# Side-chain substitutions in a nanobody directed against a Woesebacteria hydrolase-like protein

The target is a KANL3/Tex30 alpha/beta hydrolase-like domain-containing protein from Candidatus Woesebacteria, and the sequence used may represent one domain of it.

Target sequence: MNLILLGGNGVDNKDWIEEIELILKPYFKSTQIQYYDHWKSGTELINLNKEVDKLIKNINLKAKYIIFAKSVGSLVATKAIFDEKILPIKCFFVGVPVHWAYKHNFDINKWFKNLKVPLTIIQHTNDPITSAKELKIFLKAEGVINYNLVEWPGNDHFYKELDRIKTFVINTAK

Starting nanobody (VHH) sequence: QVQLVESGGGLVQAEGSLRLSCLVSGDVPDVFSEGWYRQAPGKQREFVARILFSGRLKYADSVRGRFTISKDNSKKTLYLQMGSLQPEDTAVYYCRLAAYLPYWGQGTQVTVSS

Folding the sequences together gives this model.
């Protein structure tokens, strides 16, 4: 099983996704991080369309793959699925950023509305960007039914529980 | 309010050493990383070193082996020990906390003469 890793918007998410890759690498045939262009250029905001185009060029679409995505990475994944450019076996999302997407005029409602790919989502109860309760309401409103929302206690958007995330991904990727 | 105050900058000859300090005060939130960045005249701000929440240390390739990042939680101070300084290390050095929104210090000038 190949694992595609998509980090969040800020350059600090480069470190986060690299720590995740380090601990997950032994359990997958291959792991691959998409390094966003804005992390290198120093601009503050992802170019979502360009990152979707880059993702398609860089993954082996003929192989079976899972997407693991933090925050904004979930927008890259869902837009690519919505555009019918990728079809992962399943997705793991951590900290889906509904209100951040609204603030930056990303059409997250549209991209989730027809999403049938199996989802597992880890969300902190009081994530300051989108609480677990707000996310459940969002998923219901957009008609997403093939999901498992896993709520963990927490009031941050960092998701420092690396070992817990590792164990959960390994056990549910079988 | 969170405040970051850098100190320890100055003028030093090539091959010299400096120790930068960043005093962190106020209601410090949980952070993803703590680190140092620098900006030379006419260039973009660039990463130097950071301590991740996991405890792992990261360094820019240009400073690896010459600079050491550390922290003292009891003093709420982040350090950058800079050795084997070269003129190319001349920059304003900034302390940064990667919280939900990043916090930056005011910067401290480091000037390395040949």
């Amino acid at each position: 099983m190949n694992l595609i890793l998509l980090g969040g918007n800020g350059v600090d998410n480069k470190d986060w996704i690299e720590e995740i890759e380090l601990i997950l690498k032994p359990y997958f045939k291959s792991t691959q991080i998409q390094y966003y262009d804005h992390w290198k250029s120093g601009t503050e905001l992802i170019n979502l369309n360009k990152e979707v185009d880059k993702l398609i060029k860089n993954i082996n679409l003929k192989a079976k793959y899972i997407i693991f995505a933090k925050s904004v990475g979930s927008l890259v994944a869902t837009k690519a699925i919505f555009d019918e450019k990728i079809l992962p076996i399943k997705c793991f999302f951590v900290g889906v950023p509904v209100h951040w997407a609204y603030k930056h005029n990303f059409d997250i409602n549209k991209w989730f509305k027809n999403l049938k790919v199996p989802l597992t989502i880890i969300q902190h109860t009081n994530d300051p960007i989108t609480s677990a309760k707000e996310l459940k309401i969002f998923l219901k409103a957009e008609g997403v039914i093939n999901y498992n929302l896993v709520e963990w206690p927490g009031n941050d958007h960092f998701y420092k529980e690396l070992d817990r995330i590792k164990t959960f991904v390994i056990n549910t990727a079988k | 309010q969170v405040q970051l105050v850098e100190s320890g900058g100055g003028l030093v000859q090539a091959e010299g050493s400096l120790r930068l300090s960043c005093l962190v005060s106020g209601d410090v939130p949980d952070v993803f990383s703590e680190g140092w960045y620098r900006q030379a005249p006419g260039k973009q701000r660039e990463f130097v070193a950071r301590i991740l929440f996991s405890g792992r240390l990261k360094y820019a390739d240009s400073v690896r082996g010459r600079f050491t990042i550390s922290k003292d939680n009891s003093k709420k101070t982040l350090y950058l020990q800079m050795g084997s300084l070269q003129p190319e290390d001349t920059a304003v050095y900034y302390c940064r906390l990667a919280a939900y929104l990043p916090y930056w210090g005011q910067g401290t000038q480091v000037t390395v003469s040949s």

Residues are numbered sequentially along each chain, without an antibody numbering scheme. The site on the target has a helical part, formed by Val11, Asp12, Asn13, Asp15, Trp16, Glu18, Glu19, Leu22, Trp100 and Leu162, and a loop part, formed by Ile129, Asp156, Phe158 and Lys160. It thus combines a run of acidic side chains with several aromatic and aliphatic ones.

The starting nanobody engages this surface with all three complementarity-determining regions (CDRs). CDR1 lies against the target's Phe158 and Lys160 and the neighbouring helical surface, CDR2 follows the stretch from Asp15 to Leu22, and CDR3 reaches Asp12 and Ile129.

All structures and binding effects described here are computed, not measured. Each mutant carries a single swap and is compared with the parent, meaning the best design obtained up to that point.

## 1. R50K

Our reading of R50K is a probable gain in predicted affinity. Arg50, in the nanobody's CDR2, forms a salt bridge with the target's Asp15, and lysine keeps that bridge with a shorter side chain and a more compact charged group. The smaller amine may fit more comfortably against the carboxylate, although the contacts themselves do not explain the improvement. This mutant becomes the parent.

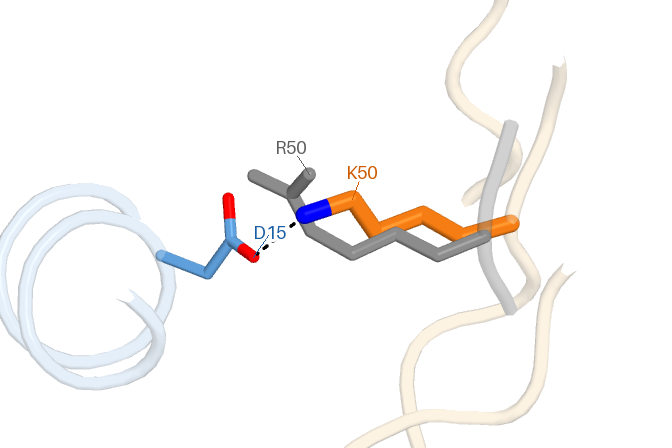
The R50K swap beside the target's Asp15, with the old side chain in gray, the new one in orange and the target in blue. The close-ups each come from a single predicted structure, whose polar contacts are dashed; some don't hold up in repeat predictions, and the text doesn't count them.

## 2. F32R

F32R is predicted to leave the binder about as potent as the parent. In the parent, Phe32 of CDR1 rests against the target's Asp15 and Trp16, whereas arginine lies against Phe158. Elsewhere, the binder's Tyr100 loses its contact with the target's Ile129. A positive charge might seem well suited to these acidic surroundings, but the arginine forms no salt bridge and appears only to exchange one packing surface for another. The parent is retained.

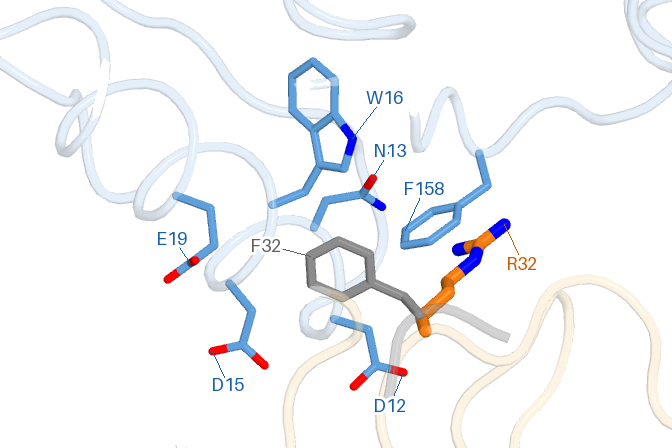
The F32R swap with the target's Asp12, Asp15, Trp16 and Phe158 among the residues shown.

## 3. D30F

Variant D30F, modelled against the target, shows a loss in affinity. Asp30 of CDR1 has a mixed environment: it touches the target's Phe158 and forms a salt bridge with Lys160, but also lies near the like charge of Asp156. Phenylalanine removes that repulsion and packs against both Phe158 and Lys160, yet offers the lysine's amine no hydrogen-bond partner. The polar interaction is apparently worth more than the added nonpolar surface, and the swap is dropped.

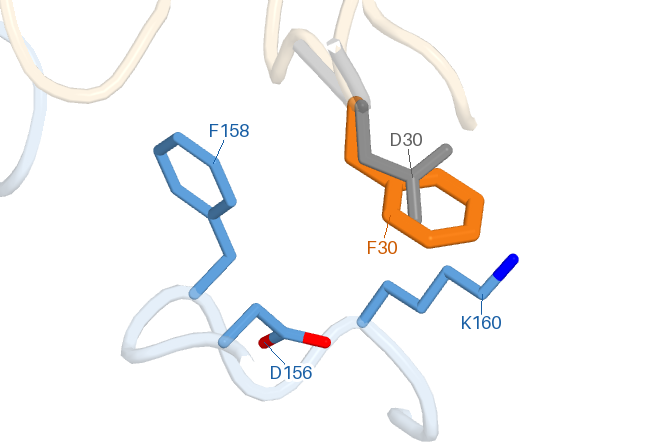
The D30F swap with the target's Asp156, Phe158 and Lys160.

## 4. R56K

For R56K, the calculations point to a large loss in affinity. Arg56 of CDR2 forms a salt bridge with the target's Glu19 and lies along both that residue and Leu22. With lysine in its place, no reliable bound arrangement is found, so the new contacts cannot be described. Positive charge alone is evidently insufficient, and the position may need the longer reach or the broad, flat guanidinium group of arginine. A swap that helps at position 50 therefore need not transfer to another salt bridge. Arg56 stays.

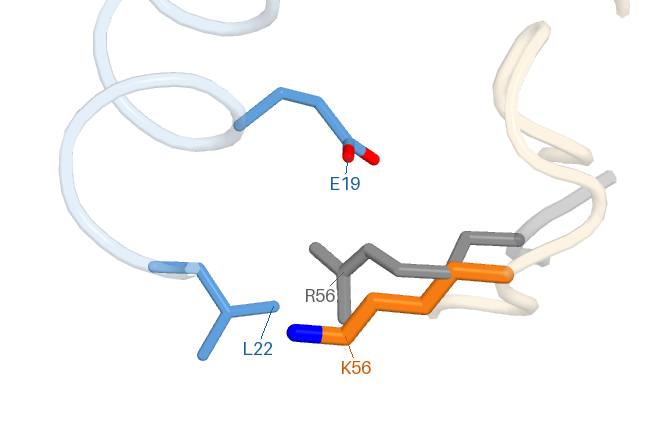
The R56K swap with the target's Glu19 and Leu22.

## 5. R56S

R56S is expected to make the binder far less potent than the parent. Serine has neither the charge to pair with the target's Glu19 nor the length to stand in for arginine against Leu22, and the model again fails to place the nanobody with confidence. Together with the lysine result, this suggests a requirement for arginine's particular combination of shape and charge. The parent is unchanged.

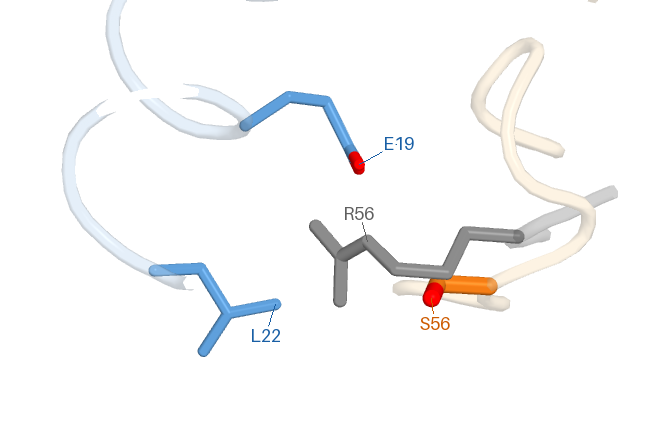
The R56S swap with the target's Glu19 and Leu22.

## 6. L52Q

Evaluated against the target, variant L52Q gives a large loss in computed affinity. Leu52 of CDR2 sits against the target's Asp15 and Glu19, which lie about one helical turn apart. The glutamine mutant yields no dependable model of the complex. Although both neighbours are charged, the position seems to call for nonpolar packing, perhaps because a flexible amide gives up contact with water without finding a suitable partner. The swap is discarded.

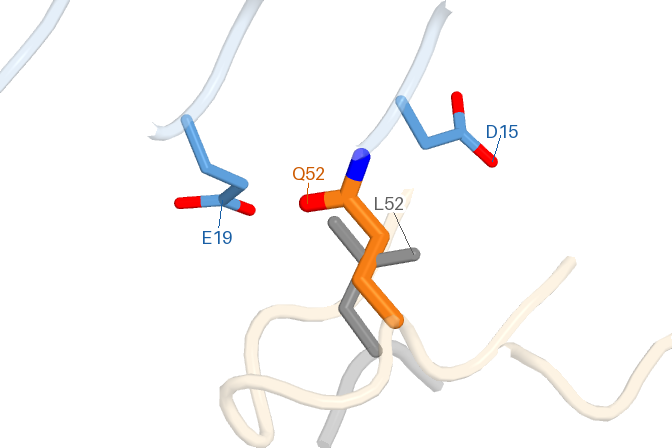
The L52Q swap with the target's Asp15 and Glu19.

## 7. F32W

Our reading of F32W is that predicted affinity probably does not change. Tryptophan preserves the contacts that the binder's Phe32 makes with the target's Asp15 and Trp16, and its larger ring system extends to Phe158. The site can thus accommodate more bulk, but additional aromatic contact brings no evident benefit. The parent keeps Phe32.

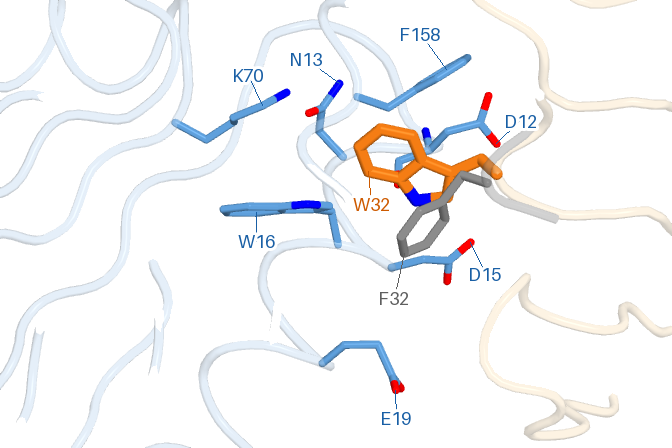
The F32W swap amid target residues including Asp15, Trp16 and Phe158.

## 8. L52I

L52I may render the binder more potent than the parent, according to the model. Isoleucine packs against the same target residues as leucine, Asp15 and Glu19, while the binder's nearby Ser54 gains a packing contact with Glu19. The swap preserves size and hydrophobicity but moves the branch closer to the backbone, which may help CDR2 settle against the helix. Set beside L52Q, it supports a preference for an aliphatic side chain here. The new parent carries R50K and L52I.

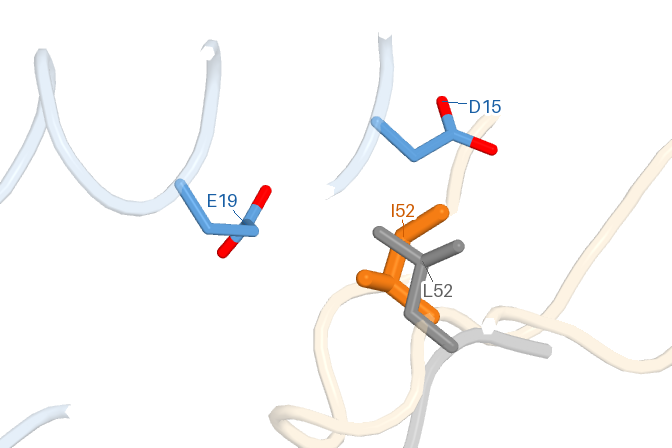
The L52I swap with the target's Asp15 and Glu19.

## 9. S54N

Variant S54N, modelled against the target, loses affinity. Ser54 of CDR2 both hydrogen-bonds to the target's Glu19 and packs against it, and asparagine keeps only the hydrogen bond. Other binder residues adjust: Phe32 and Lys50 gain packing against the target's Asp15, Lys58 gains a salt bridge with Glu19, and Arg56 loses contact with Leu22. The new contacts do not compensate, which suggests that the larger amide disturbs a close fit around Glu19. Ser54 is retained.

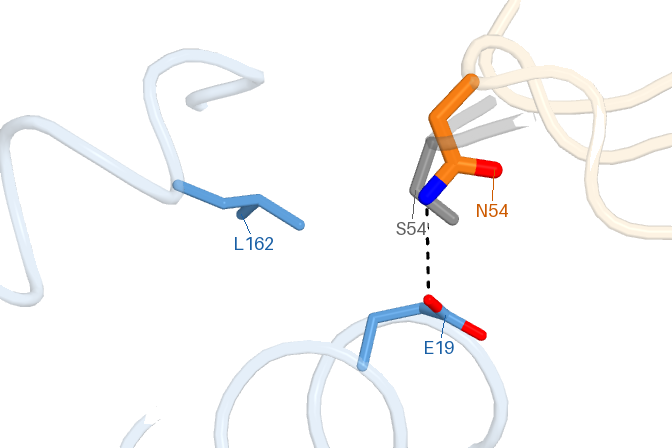
The S54N swap with the target's Glu19 and Leu162.

## 10. D30N

For D30N, the calculations indicate no real difference in affinity. Asparagine stays against the target's Phe158 and replaces the salt bridge from the binder's Asp30 to Lys160 with a hydrogen bond. It also removes the like-charge pairing with the target's Asp156, and the weaker attraction and relieved repulsion plausibly cancel. Comparison with D30F suggests that a polar partner for Lys160 matters more than a formal charge. The parent keeps Asp30.

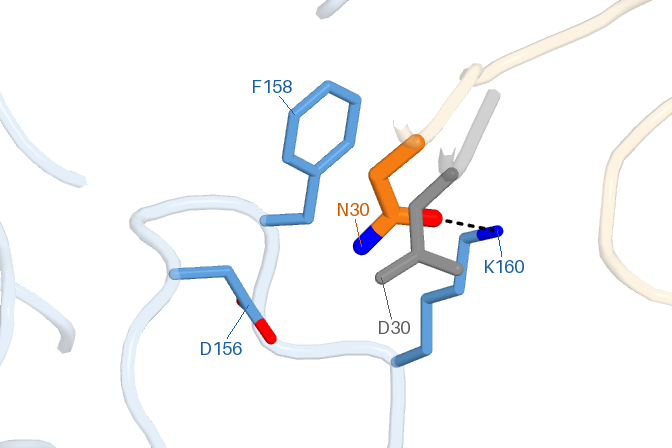
The D30N swap with the target's Asp156, Phe158 and Lys160.

## 11. R96N

R96N is predicted to render the binder far less potent than the parent. Arg96 of CDR3 forms a salt bridge with the target's Asp12, whereas the shorter, neutral asparagine makes no persistent contact with the target. The binder's Phe53 picks up a contact with the target's Phe158, but this does not make up the deficit. The bridge appears to be an important anchor for CDR3, and the swap is not carried forward.

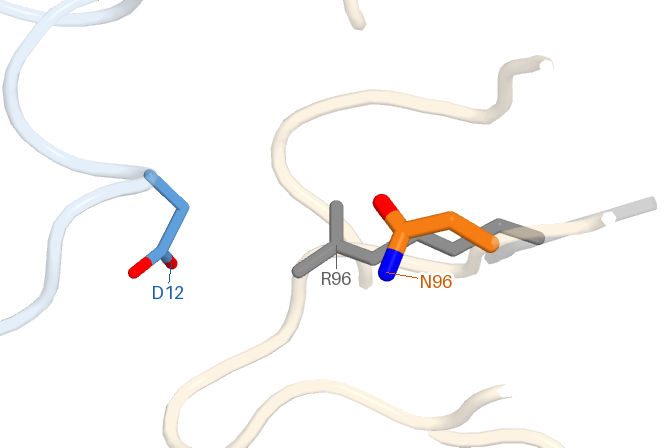
The R96N swap with the target's Asp12.

## 12. D30G

Variant D30G, assessed against the target, shows a loss in computed affinity. Removing the side chain at binder position 30 ends the repulsion from the target's Asp156, but it also removes the salt bridge and packing with Lys160 and leaves only a glancing contact with Phe158. The binder's Ser54 no longer packs against the target's Glu19, and glycine may additionally loosen CDR1. Both substitutions that abandon the polar link to Lys160 fare worse, while the one that preserves it is neutral. Asp30 remains.

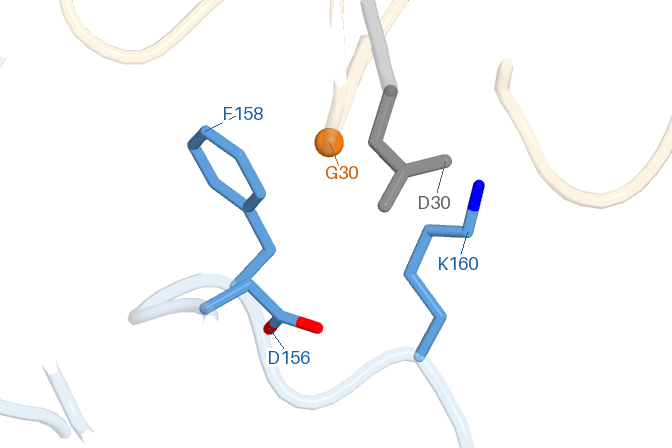
The D30G swap with the target's Asp156, Phe158 and Lys160.

## 13. S33R

Our reading of S33R is a large loss in predicted affinity. Ser33 of CDR1 only grazes the target's Asp15, and an arginine could in principle reach a nearby carboxylate. The mutant, however, produces no credible bound structure. Crowding by the long side chain is one possible cause, though there are no reliable contacts from which to confirm it. A residue that makes little contact does not necessarily have room to grow. The parent stands.

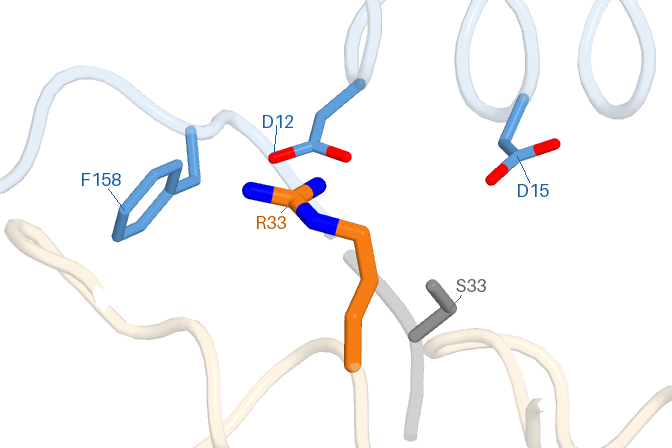
The S33R swap with the target's Asp12, Asp15 and Phe158.

## 14. R96Y

R96Y is expected to make the binder less potent than the parent. Tyrosine at this CDR3 position gives up the salt bridge with the target's Asp12 and only brushes that residue. The penalty is smaller than for asparagine, possibly because tyrosine fills more of the space that arginine vacates. Since neither neutral replacement matches the parent, the charge pairing is the likely source of arginine's advantage, and Arg96 is kept.

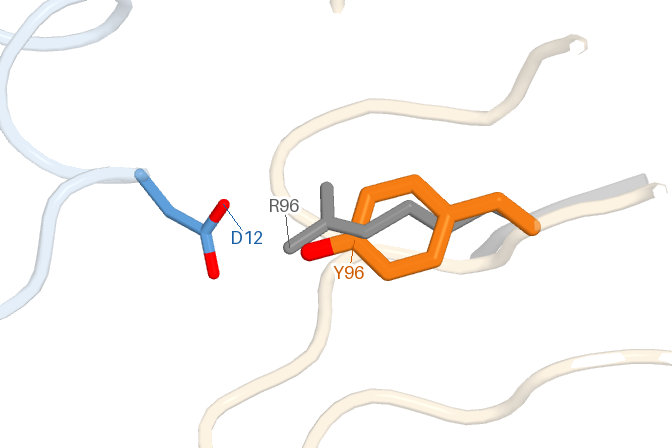
The R96Y swap with the target's Asp12.

## 15. F32L

Variant F32L, modelled against the target, gains affinity. In the current parent, Phe32 of CDR1 packs against the target's Asp12, Trp16 and Phe158. Leucine keeps the contacts with Asp12 and Phe158 but no longer reaches Trp16, and the binder's Arg56 loses its contact with the target's Leu22. These changes do not account for the improvement. Given that arginine and tryptophan are both neutral here, a smaller aliphatic side chain may simply fit with less strain. The swap is adopted.

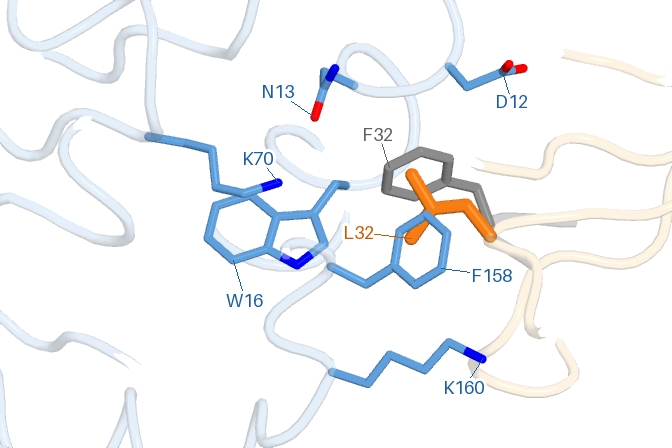
The F32L swap amid target residues including Asp12, Trp16 and Phe158.

## The final design and the preferences of the site

The best design combines R50K, L52I and F32L. It is predicted to bind far better than the starting nanobody, and its interface is modelled with confidence.

Final sequence: QVQLVESGGGLVQAEGSLRLSCLVSGDVPDVLSEGWYRQAPGKQREFVAKIIFSGRLKYADSVRGRFTISKDNSKKTLYLQMGSLQPEDTAVYYCRLAAYLPYWGQGTQVTVSS

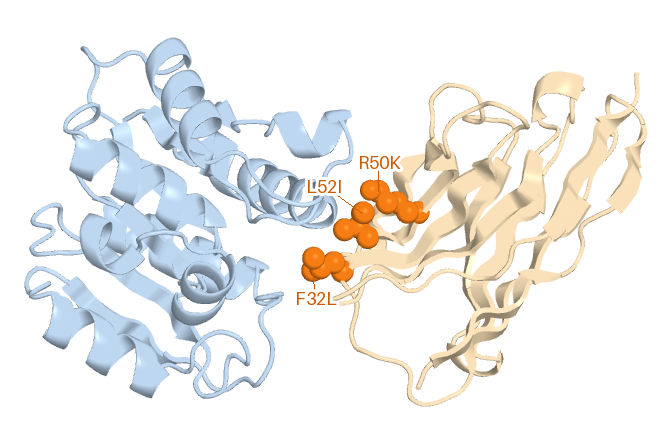
The whole final complex, with the target in pale blue, the binder in pale orange and the side chains that differ from the start as orange spheres.

The predictions favor a binder that meets the target's acidic helical face with precisely placed positive charges. The binder's Arg96 pairs with Asp12, Lys50 with Asp15, Arg56 with Glu19, and Lys58 with Asp15 and Glu18. Arginine is preferred at positions 56 and 96, where every replacement tried lowers computed affinity, while lysine is preferred at position 50.

Among these charges, the models favor compact side chains: isoleucine at binder position 52 against the target's Asp15 and Glu19, serine at 54 hydrogen-bonded to Glu19, and leucine at 32 against Asp12 and Phe158. Position 30 is best served by aspartate or asparagine, either of which gives the target's Lys160 a polar partner. The interface also includes the backbone hydrogen bond from the binder's Val31 to Lys160, Phe53 against Trp16, Glu19, Lys160 and Leu162, Ala98 against Asp12, and Tyr100 against Ile129. Like Lys58, these positions are not varied, so their preferences remain untested.

The predictions argue against replacing Arg56 even with lysine, neutralising position 96, placing glutamine at 52, enlarging Ser54 to asparagine or Ser33 to arginine, and leaving the target's Lys160 without a polar partner at position 30. Added bulk or positive charge brings no predicted benefit in itself, and the favored swaps are conservative ones that keep a position's charge or hydrophobicity while adjusting its shape.